# Minibinder swaps against a beta-ketoacyl synthase chain length factor

The target is a bacterial beta-ketoacyl synthase chain length factor.

Target sequence: MNEVFISKPVMWAPGLEDDPEKWEKWLKGKDSIEKSSSAPKLEYTDPLFRRRLSQISKMTVHVVHALLEKCSFDKDTKLVFVSFRGEIAREFSINKGIINEKMILPAGFSLSVFNTPVALATIAFGLTGGYSAVYPSKGDLSSALKTALAPVLCGEEKKIVLVYADELVPECYGVESTPLAFAAVVSSEEMPDSVKIGDFDSEKTPEGFLKRLLEAGKSDV

Starting binder sequence: GRPFRRFLILALEPRRRAGGEIMANLKVIILDVDPEEVPEIEEIFDELRERYGLDADRVMIFRLDDKSYLTAEFQVSLKSLDEAIRFIRERL

Folding the sequences together gives this model.
Amino acid sequence: MNEVFISKPVMWAPGLEDDPEKWEKWLKGKDSIEKSSSAPKLEYTDPLFRRRLSQISKMTVHVVHALLEKCSFDKDTKLVFVSFRGEIAREFSINKGIINEKMILPAGFSLSVFNTPVALATIAFGLTGGYSAVYPSKGDLSSALKTALAPVLCGEEKKIVLVYADELVPECYGVESTPLAFAAVVSSEEMPDSVKIGDFDSEKTPEGFLKRLLEAGKSDV
Amino acid sequence: GRPFRRFLILALEPRRRAGGEIMANLKVIILDVDPEEVPEIEEIFDELRERYGLDADRVMIFRLDDKSYLTAEFQVSLKSLDEAIRFIRERL
């Protein structure tokens, strides 16, 4: 099998949020993602749960919630989380503490684990299907997609929930970053409004892949 | 130049994995890195990965107070942890 069906994605990003009109403008190059630490409010979660969550964890929890609200997958569906940098802001804060104070703060250390955002989403919504996390080799999305979709492509799973997220990178790293999260159901079988995709080699960036999914979903023919 | 580098090595408590193998997270922070040193450091980490079957989750460089720092994170089996640490101490 070398083809999958991908549902219409749900997405969140600073400045655009959930607003369909802003995402349409973004697709046309007439609006941009805000490069800020803004995050979803998560009003549907327990206040103690959402307190102290990172931007990437809040965005991950949010897009998983939005996909669940569409009744797009069952709670025993496996999640596959793709991120280039994970909890990079929390990791940077820990590294500063080590450099400046030469000490480790144990509680913060535990929360810097790469899979924290997807783990928190499973806790928030009682998801029982398990999860895995994929780190893109060479920083290229296409390799991460092949790895993330392998359970569906090989027939081990009929469906997975694909989640991508990255947060704003601290300025001290001197690299461009765009905070963005999106999620979709990936299935071996066609779903309502799904898009068939069989070639992943051209997918270099998360933004490019999201644009492809959104453009394919807008086809009138 | 500098004949050797200042660095810190941290080993995080073991994590259980599917299949019962015990894994530890190994973090390396290299202080005051010259950009010209980065390719050599990456070669050392590539050799570490090949010898002990380790993955570097990411290698990042950041600047703080006019100094550059390089960080790397690896997942390593508990059986290989001491050897990986010794290799890093000898090569960096």
């Amino acid at each position: 099998m070398n083809e999958v069906f991908i549902s219409k994605p749900v997405m969140w990003a600073p400045g655009l949020e959930d607003d369909p009109e802003k995402w349409e403008k973004w697709l046309k190059g007439k609006d941009s993602i805000e490069k800020s630490s803004s995050a979803p409010k998560l009003e549907y979660t327990d206040p103690l749960f959402r307190r102290r969550l990172s931007q990437i964890s809040k965005m991950t929890v949010h897009v998983v919630h939005a996909l669940l609200e569409k009744c797009s997958f069952d709670k025993d569906t496996k999640l596959v989380f793709v991120s280039f940098r994970g909890e990079i802001a929390r990791e940077f804060s820990i590294n500063k503490g080590i450099i400046n104070e030469k000490m480790i703060l144990p509680a913060g250390f535990s929360l810097s684990v790469f899979n924290t955002p997807v783990a928190l989403a499973t806790i928030a919504f009682g998801l029982t299907g398990g999860y895995s996390a994929v780190y893109p080799s060479k920083g290229d999305l296409s390799s991460a997609l092949k790895t993330a979709l392998a359970p569906v492509l090989c027939g081990e799973e009929k469906k997975i929930v694909l989640v991508y997220a990255d947060e704003l990178v601290p300025e001290c790293y001197g690299v461009e970053s765009t905070p963005l999260a999106f999620a979709a159901v990936v299935s071996s079988e066609e779903m309502p409004d799904s898009v068939k995709i069989g070639d992943f080699d051209s997918e270099k960036t998360p933004e490019g892949f999201l644009k492809r999914l959104l453009e394919a979903g807008k086809s009138d023919v | 130049g500098r004949p050797f580098r200042r660095f810190l090595i941290l080993a995080l408590e073991p994590r259980r994995r599917a299949g019962g193998e015990i894994m530890a997270n190994l973090k390396v922070i290299i202080l005051d890195v010259d950009p010209e040193e980065v390719p050599e450091i990456e070669e050392i980490f590539d050799e570490l990965r090949e010898r002990y079957g380790l993955d570097a989750d990411r290698v990042m460089i950041f600047r703080l107070d006019d100094k550059s720092y390089l960080t790397a994170e690896f997942q390593v089996s508990l059986k290989s942890l001491d050897e990986a640490i010794r290799f890093i101490r000898e090569r960096l």

All structures and binding effects described here are computed predictions, not laboratory measurements.

## Arg63Ile + Leu64Glu

The starting binder is the first template. On its third strand, Arg63 forms a backbone-to-backbone hydrogen bond with target Cys172, and Leu64 rests against target Lys96. Following both swaps, the complex shows severely impaired predicted binding.

The binder can no longer be placed reliably, so its contacts offer no explanation. Glutamate might seem a natural partner for lysine, but it may sacrifice packing against the lysine's hydrocarbon stem. Either swap could be responsible.

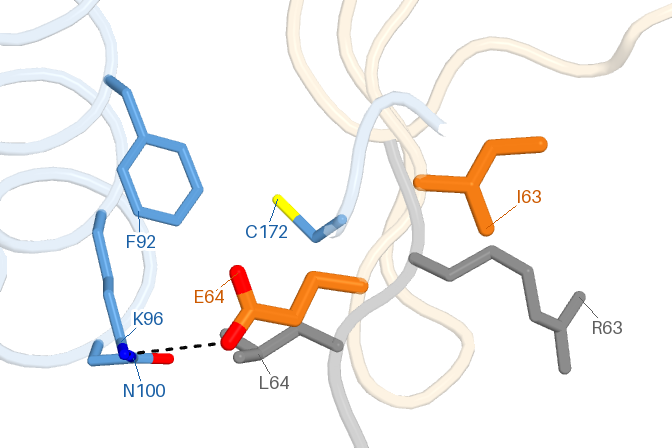
Arg63Ile + Leu64Glu, with old side chains in gray, new ones in orange, and target Phe92, Lys96, Asn100 and Cys172 in blue. In every panel, a dashed line is a polar contact in that particular model; the text follows the consensus of the predictions, so the two can differ.

## Phe62Trp + Leu64Phe

On the same strand, binder Phe62 nestles among target Phe92, Asn95, Ile99, Cys172 and Tyr173, while Leu64 meets target Lys96. This double mutant is predicted to be affinity-reducing.

Phe64 additionally reaches target Ile99, but Trp62 loses Cys172. Larger rings may fit poorly where the target's helix and loop meet, although the two effects cannot be separated.

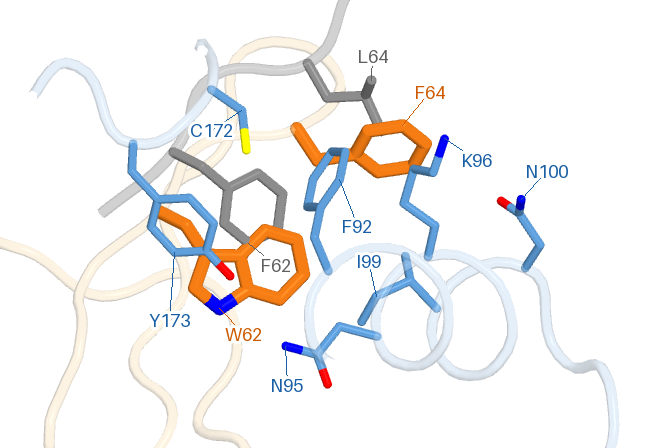
Phe62Trp + Leu64Phe beside target Phe92, Asn95, Lys96, Ile99, Cys172 and Tyr173.

## Arg63Tyr

Binder Arg63 engages target Cys172 through its backbone. After the swap to tyrosine, predicted binding improves, and this design becomes the template.

Tyr63 keeps that bond and adds no contact. Elsewhere, binder Leu8, Leu10 and Leu12 pick up target Ile98, Phe109 and Ser110 respectively, while binder Ile29 loses Ile98. The benefit may come indirectly, through a shift in how the sheet sits.

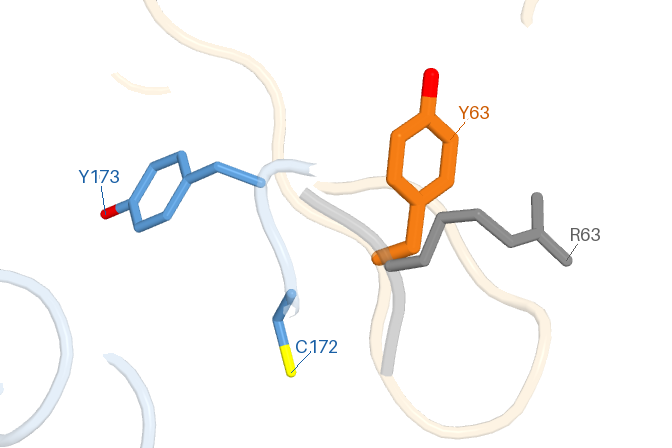
Arg63Tyr with target Cys172 and Tyr173.

## Ile29Leu

Ile29, on the binder's second strand, now lies against target Asn95. Following Ile29Leu, the complex shows improved predicted binding, and the swap joins Tyr63 in the template.

Leu29 touches both Asn95 and Ile98 on the target helix. Leucine is the same size as isoleucine but branches farther from the backbone, which probably helps it span these residues.

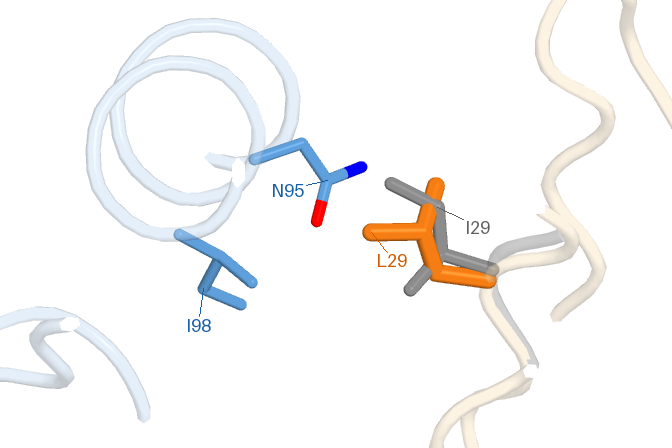
Ile29Leu with target Asn95 and Ile98.

## Arg58Asn + Tyr69Gln

Binder Arg58, on the third strand, forms a salt bridge with target Glu91, hydrogen-bonds to the Arg85 backbone, and lies along Arg85, Ile88 and Tyr135. Binder Tyr69, on the fourth strand, covers target Ile99. The prediction classes this mutant as strongly affinity-reducing.

No dependable bound arrangement emerges. The shorter amides plausibly forfeit both charge pairing and nonpolar packing, though the loss cannot be apportioned between them.

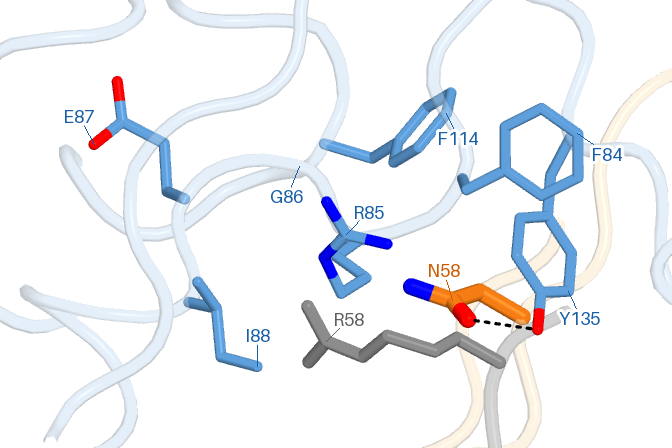
Arg58Asn amid target Phe84, Arg85, Ile88, Phe114 and Tyr135.

## Tyr63Arg

Binder Tyr63, whose backbone bonds to target Cys172, reverts to arginine. Predicted binding remains comparable, and the template keeps tyrosine.

The backbone bond survives, although binder Phe62 loses target Asn95. Tyrosine's earlier advantage is not evident with Leu29 present, suggesting that it depends on context.

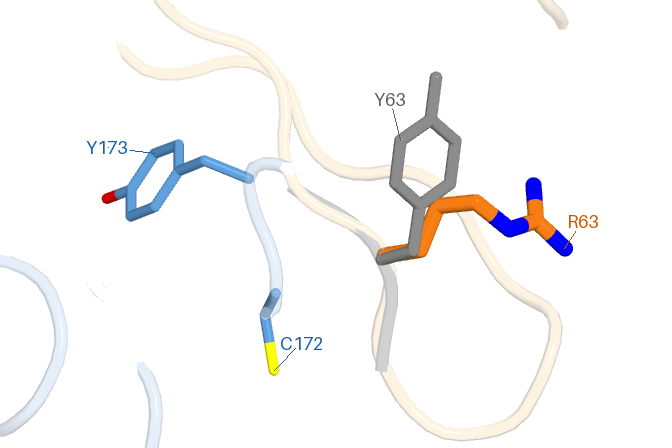
Tyr63Arg with target Cys172 and Tyr173.

## Asp55Gln

Asp55 sits in a binder loop and has no consistent partner on the target. Following Asp55Gln, the complex shows essentially unchanged predicted binding, and the swap is not kept.

Gln55 only grazes target Val134, Tyr135 and Thr147, probably too lightly for its added length or lost charge to matter.

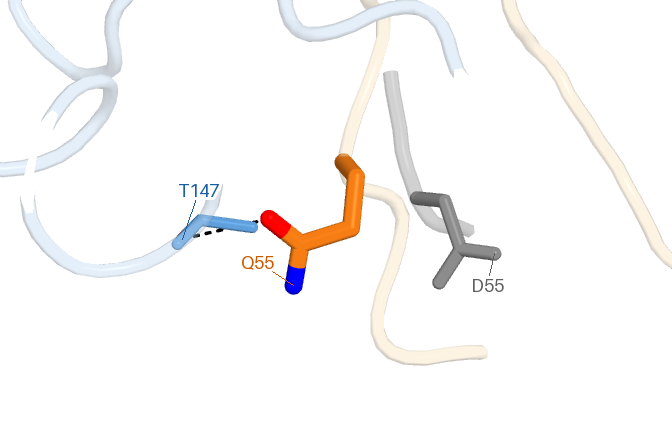
Asp55Gln near target Thr147.

## Asn25His + Glu73Lys

On the binder's second strand, Asn25 touches target Val113 and hydrogen-bonds to Asn115. On its fourth, Glu73 contacts target Val113 and Phe114 and bonds to the Phe114 backbone, while lying near the similarly charged Glu91. The mutant is computed to be affinity-reducing.

Lys73 gains a salt bridge to target Glu91 and a bond to the Ser112 backbone, but the bonds to Phe114 and Asn115 disappear. Binder Lys27 trades target Ser112 for Asn95, and binder Leu12 loses target Val113. The new charge pair apparently cannot offset the disruption along this stretch.

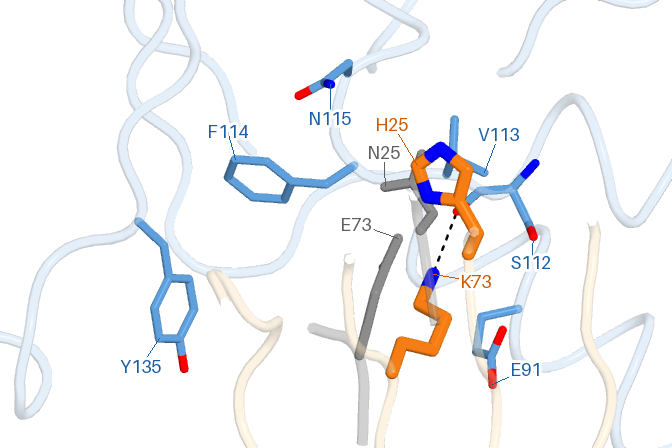
Asn25His + Glu73Lys with target Glu91, Ser112, Val113, Phe114 and Asn115.

## Ile61Val

Binder Ile61, on the third strand, only brushes target Tyr173. After the swap, modelled binding remains comparable, so the template stands.

Val61 makes the same glancing contact. Both residues suit a strand, and the extra carbon seems to contribute little.

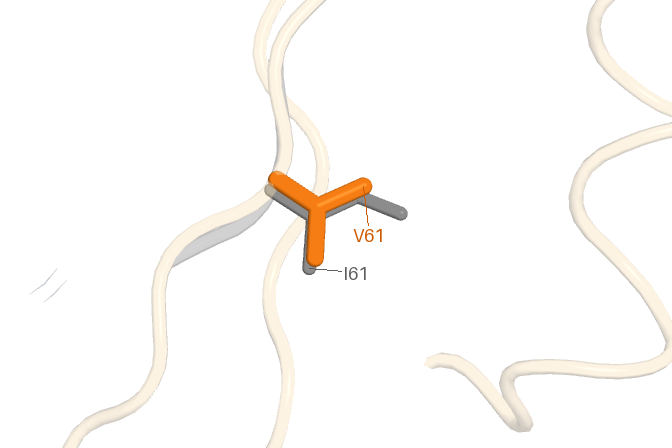
Ile61Val, with no target residue close enough to be drawn.

## Glu73Phe

This swap removes the binder carboxylate that lies near target Glu91 and bonds to the Phe114 backbone. Following Glu73Phe, the complex shows impaired predicted binding.

The ring contacts target Phe109, Val113 and Phe114 but cannot supply that hydrogen bond. Binder Lys27 and Leu12 also change contacts as they do in the Lys73 design. Both results suggest that glutamate's backbone bond, and the arrangement around it, outweigh any repulsion from target Glu91.

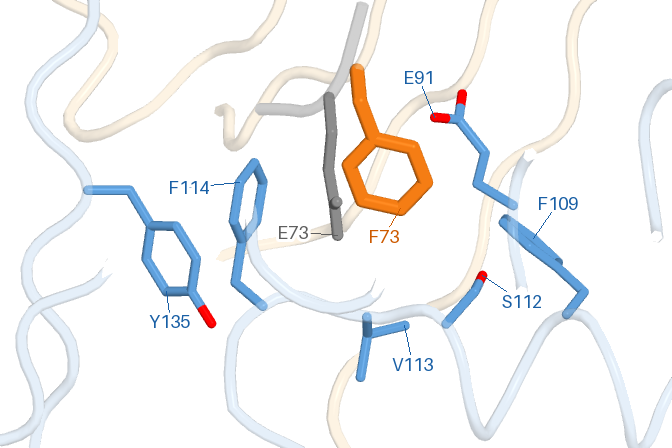
Glu73Phe with target Glu91, Phe109, Val113 and Phe114.

## Phe62Arg

Binder Phe62 occupies the largely nonpolar patch formed by target Phe92, Asn95, Ile99, Cys172 and Tyr173. The arginine mutant is predicted to be strongly affinity-reducing.

Arg62 retains only Tyr173, and binder Met60 loses its own contact with that target residue. New contacts from binder Leu64 and Tyr69 do not rescue the design. A flexible, charged chain probably fills this patch poorly and is costly to remove from water.

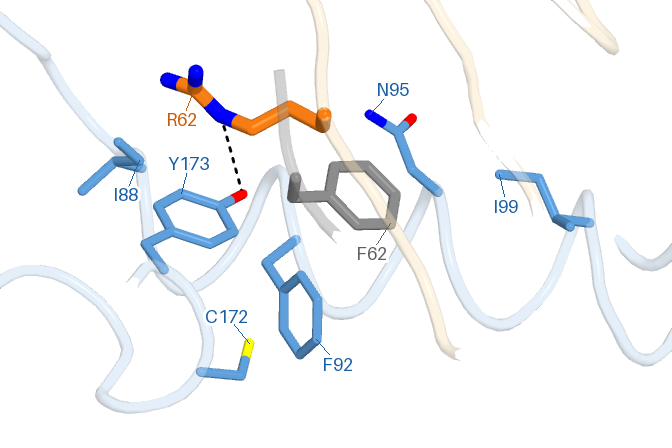
Phe62Arg among target Ile88, Phe92, Asn95, Ile99, Cys172 and Tyr173.

## Ala56Leu + Ile61Val

On the binder's third strand, Ala56 meets target Tyr135 and Ile61 skims target Tyr173. Predicted binding after these swaps remains comparable, and neither is carried forward.

Leu56 extends to target Phe114, while Val61 stays marginal. There appears to be room for more bulk at position 56, with little reward for filling it.

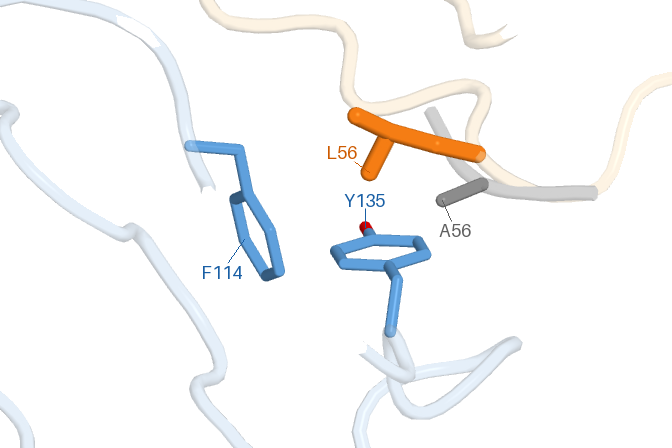
Ala56Leu with target Phe114 and Tyr135.

## Arg58Phe

Binder Arg58 combines packing with polar links to target Glu91 and the Arg85 backbone. Following Arg58Phe, the complex shows greatly impaired predicted binding.

Phe58 lies against target Ile88, Glu91 and Tyr135 but offers neither a salt bridge nor a hydrogen bond. This single swap suggests that arginine's polar interactions are central, and that losing them could also account for the Arg58Asn + Tyr69Gln result.

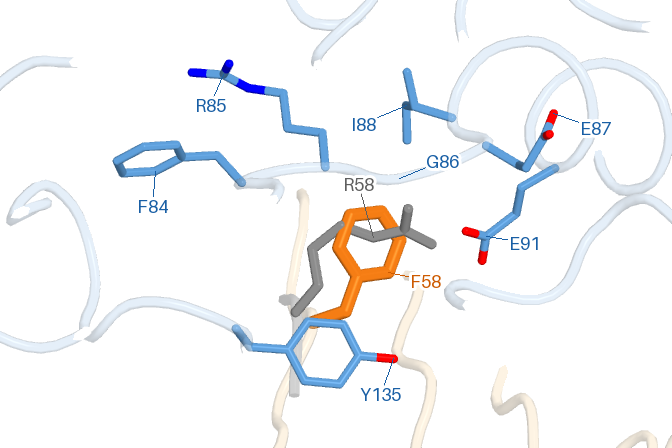
Arg58Phe amid target Arg85, Ile88, Glu91 and Tyr135.

## Ser80Val

Ser80, in the binder's second helix, makes no lasting contact with the target. The mutant is classed as affinity-neutral in the prediction, and serine stays.

Val80 likewise finds no partner, which probably explains the indifference. Binder Leu64 loses target Ile99 without evident cost.

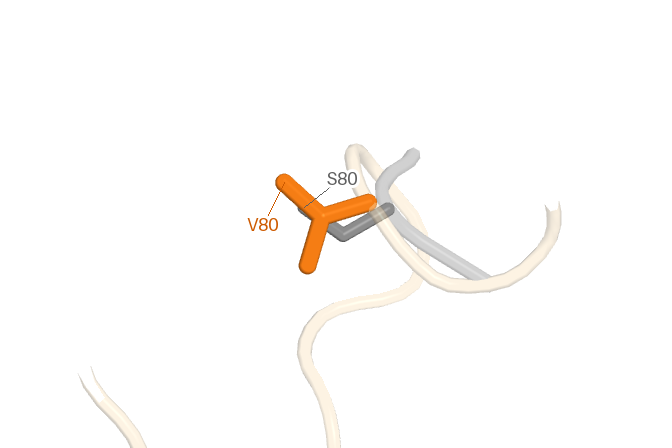
Ser80Val, with no target residue near enough to appear.

## Leu29Ala

Binder Leu29 spans target Asn95 and Ile98. After it is trimmed to alanine, predicted binding deteriorates sharply.

The binder's placement becomes uncertain, leaving no new contacts to interpret. A methyl group is presumably too short to reach the helix. Together with Ile29Leu, this points to a need for both reach and shape.

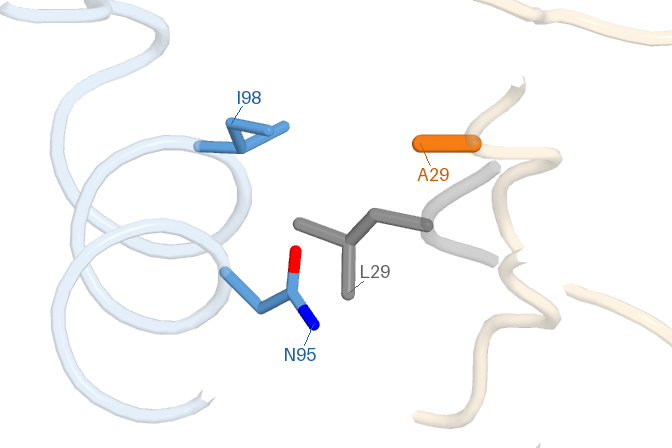
Leu29Ala with target Asn95 and Ile98.

## Ala56Met

Binder Ala56 sits against target Tyr135. Following Ala56Met, the modelled complex shows essentially unchanged binding, and alanine remains in the template.

Like leucine, methionine adds a contact with target Phe114. Neither branched nor flexible bulk helps, so alanine may already provide the packing that is useful here.

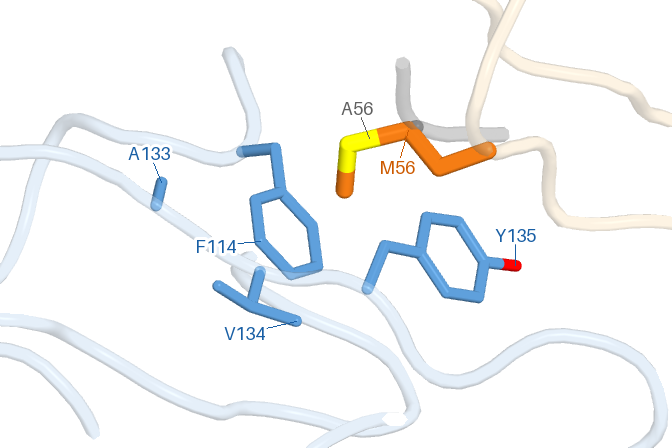
Ala56Met with target Phe114, Ala133, Val134 and Tyr135.

## Ala11Arg

Ala11, on the binder's first strand, has only faint contact with target Phe109. The arginine mutant is predicted to be affinity-neutral and is not adopted.

Arg11 is just as peripheral. Side chains alternate faces along a strand, so with binder Leu10 and Leu12 facing the target, this one probably points away.

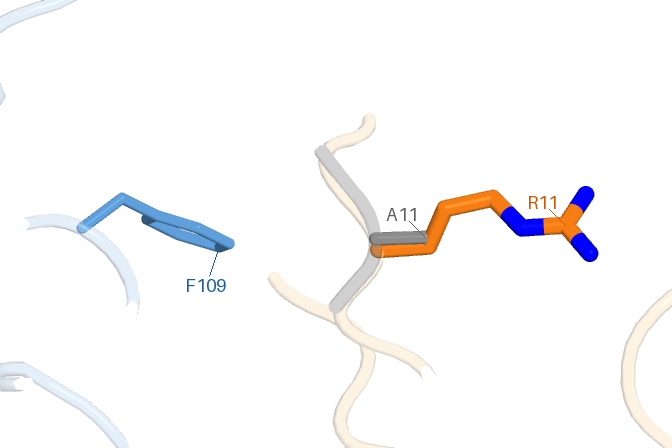
Ala11Arg near target Phe109.

## Pro14Gln + Tyr63Arg

Binder Pro14 lies in a loop with no regular target partner, and Tyr63 holds the backbone bond to target Cys172. After both swaps, predicted binding improves, and this design becomes the template.

Gln14 rests against target Asn115 and hydrogen-bonds to it, while Arg63 preserves the Cys172 bond. Binder Gln75 gains a bond to the target Ala133 backbone, though binder Met60 and Phe62 lose target Arg85 and Asn95 respectively. Because Tyr63Arg alone is neutral on the same template, Pro14Gln is the likely source of the gain. It supplies an amide and may also let the loop settle differently.

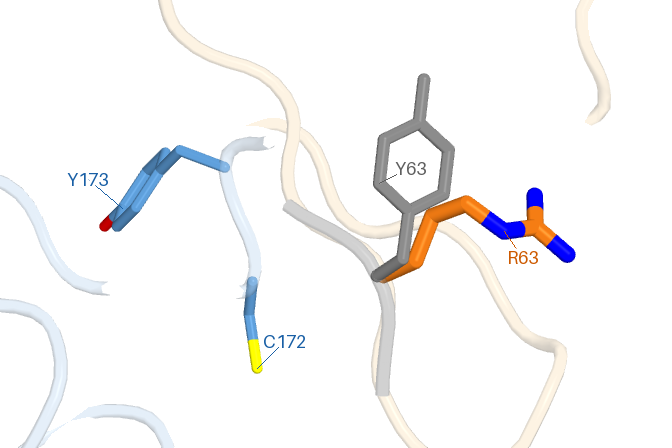
Tyr63Arg beside target Cys172 and Tyr173.

## The resulting binder: Pro14Gln + Ile29Leu

The best design overall is: GRPFRRFLILALEQRRRAGGEIMANLKVLILDVDPEEVPEIEEIFDELRERYGLDADRVMIFRLDDKSYLTAEFQVSLKSLDEAIRFIRERL

It carries Pro14Gln + Ile29Leu, with position 63 back at its original arginine. Its predicted binding is far better than that of the starting binder, and its interface is modelled with confidence.

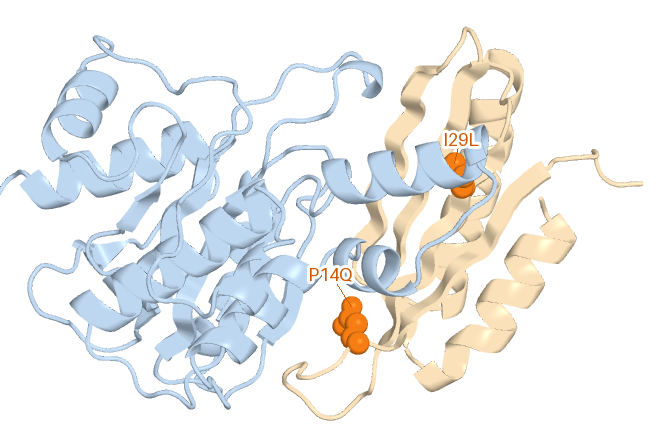
The whole final complex, with the target in pale blue, the binder in pale orange, and the side chains changed by Pro14Gln + Ile29Leu as orange spheres.

## What this target wants from a binder

The predictions favor a sheet that presents well-fitted nonpolar side chains to the target helix. Leucine is the best residue tried at binder position 29, against target Asn95 and Ile98. Phenylalanine is favored at 62, among target Phe92, Ile99, Cys172 and Tyr173. Binder Met60, Leu64 and Tyr69 extend this surface, and Leu10 and Leu12 cover target Phe109, although none of these is tested alone.

They also favor specific polar anchors: arginine at binder position 58 for target Glu91 and the Arg85 backbone, glutamate at 73 for the target Phe114 backbone, and glutamine at 14 for target Asn115. In the final model, binder Asn25 also bonds to target Asn115, and binder Lys27 pairs with target Glu91. Backbone bonds join binder Arg16 and Ala18 to target Tyr131, and position 63, as either arginine or tyrosine, to target Cys172.

The changes to avoid, on these predictions, are shrinking binder Leu29, putting a charged arginine at 62, and trading the polar bonds of Arg58 or Glu73 for aromatic packing. Enlarging 62 and 64 together is also disfavored, as are Arg63Ile + Leu64Glu and Asn25His + Glu73Lys. The swaps tried at binder positions 11, 55, 56, 61 and 80 make little predicted difference, even where they add contact.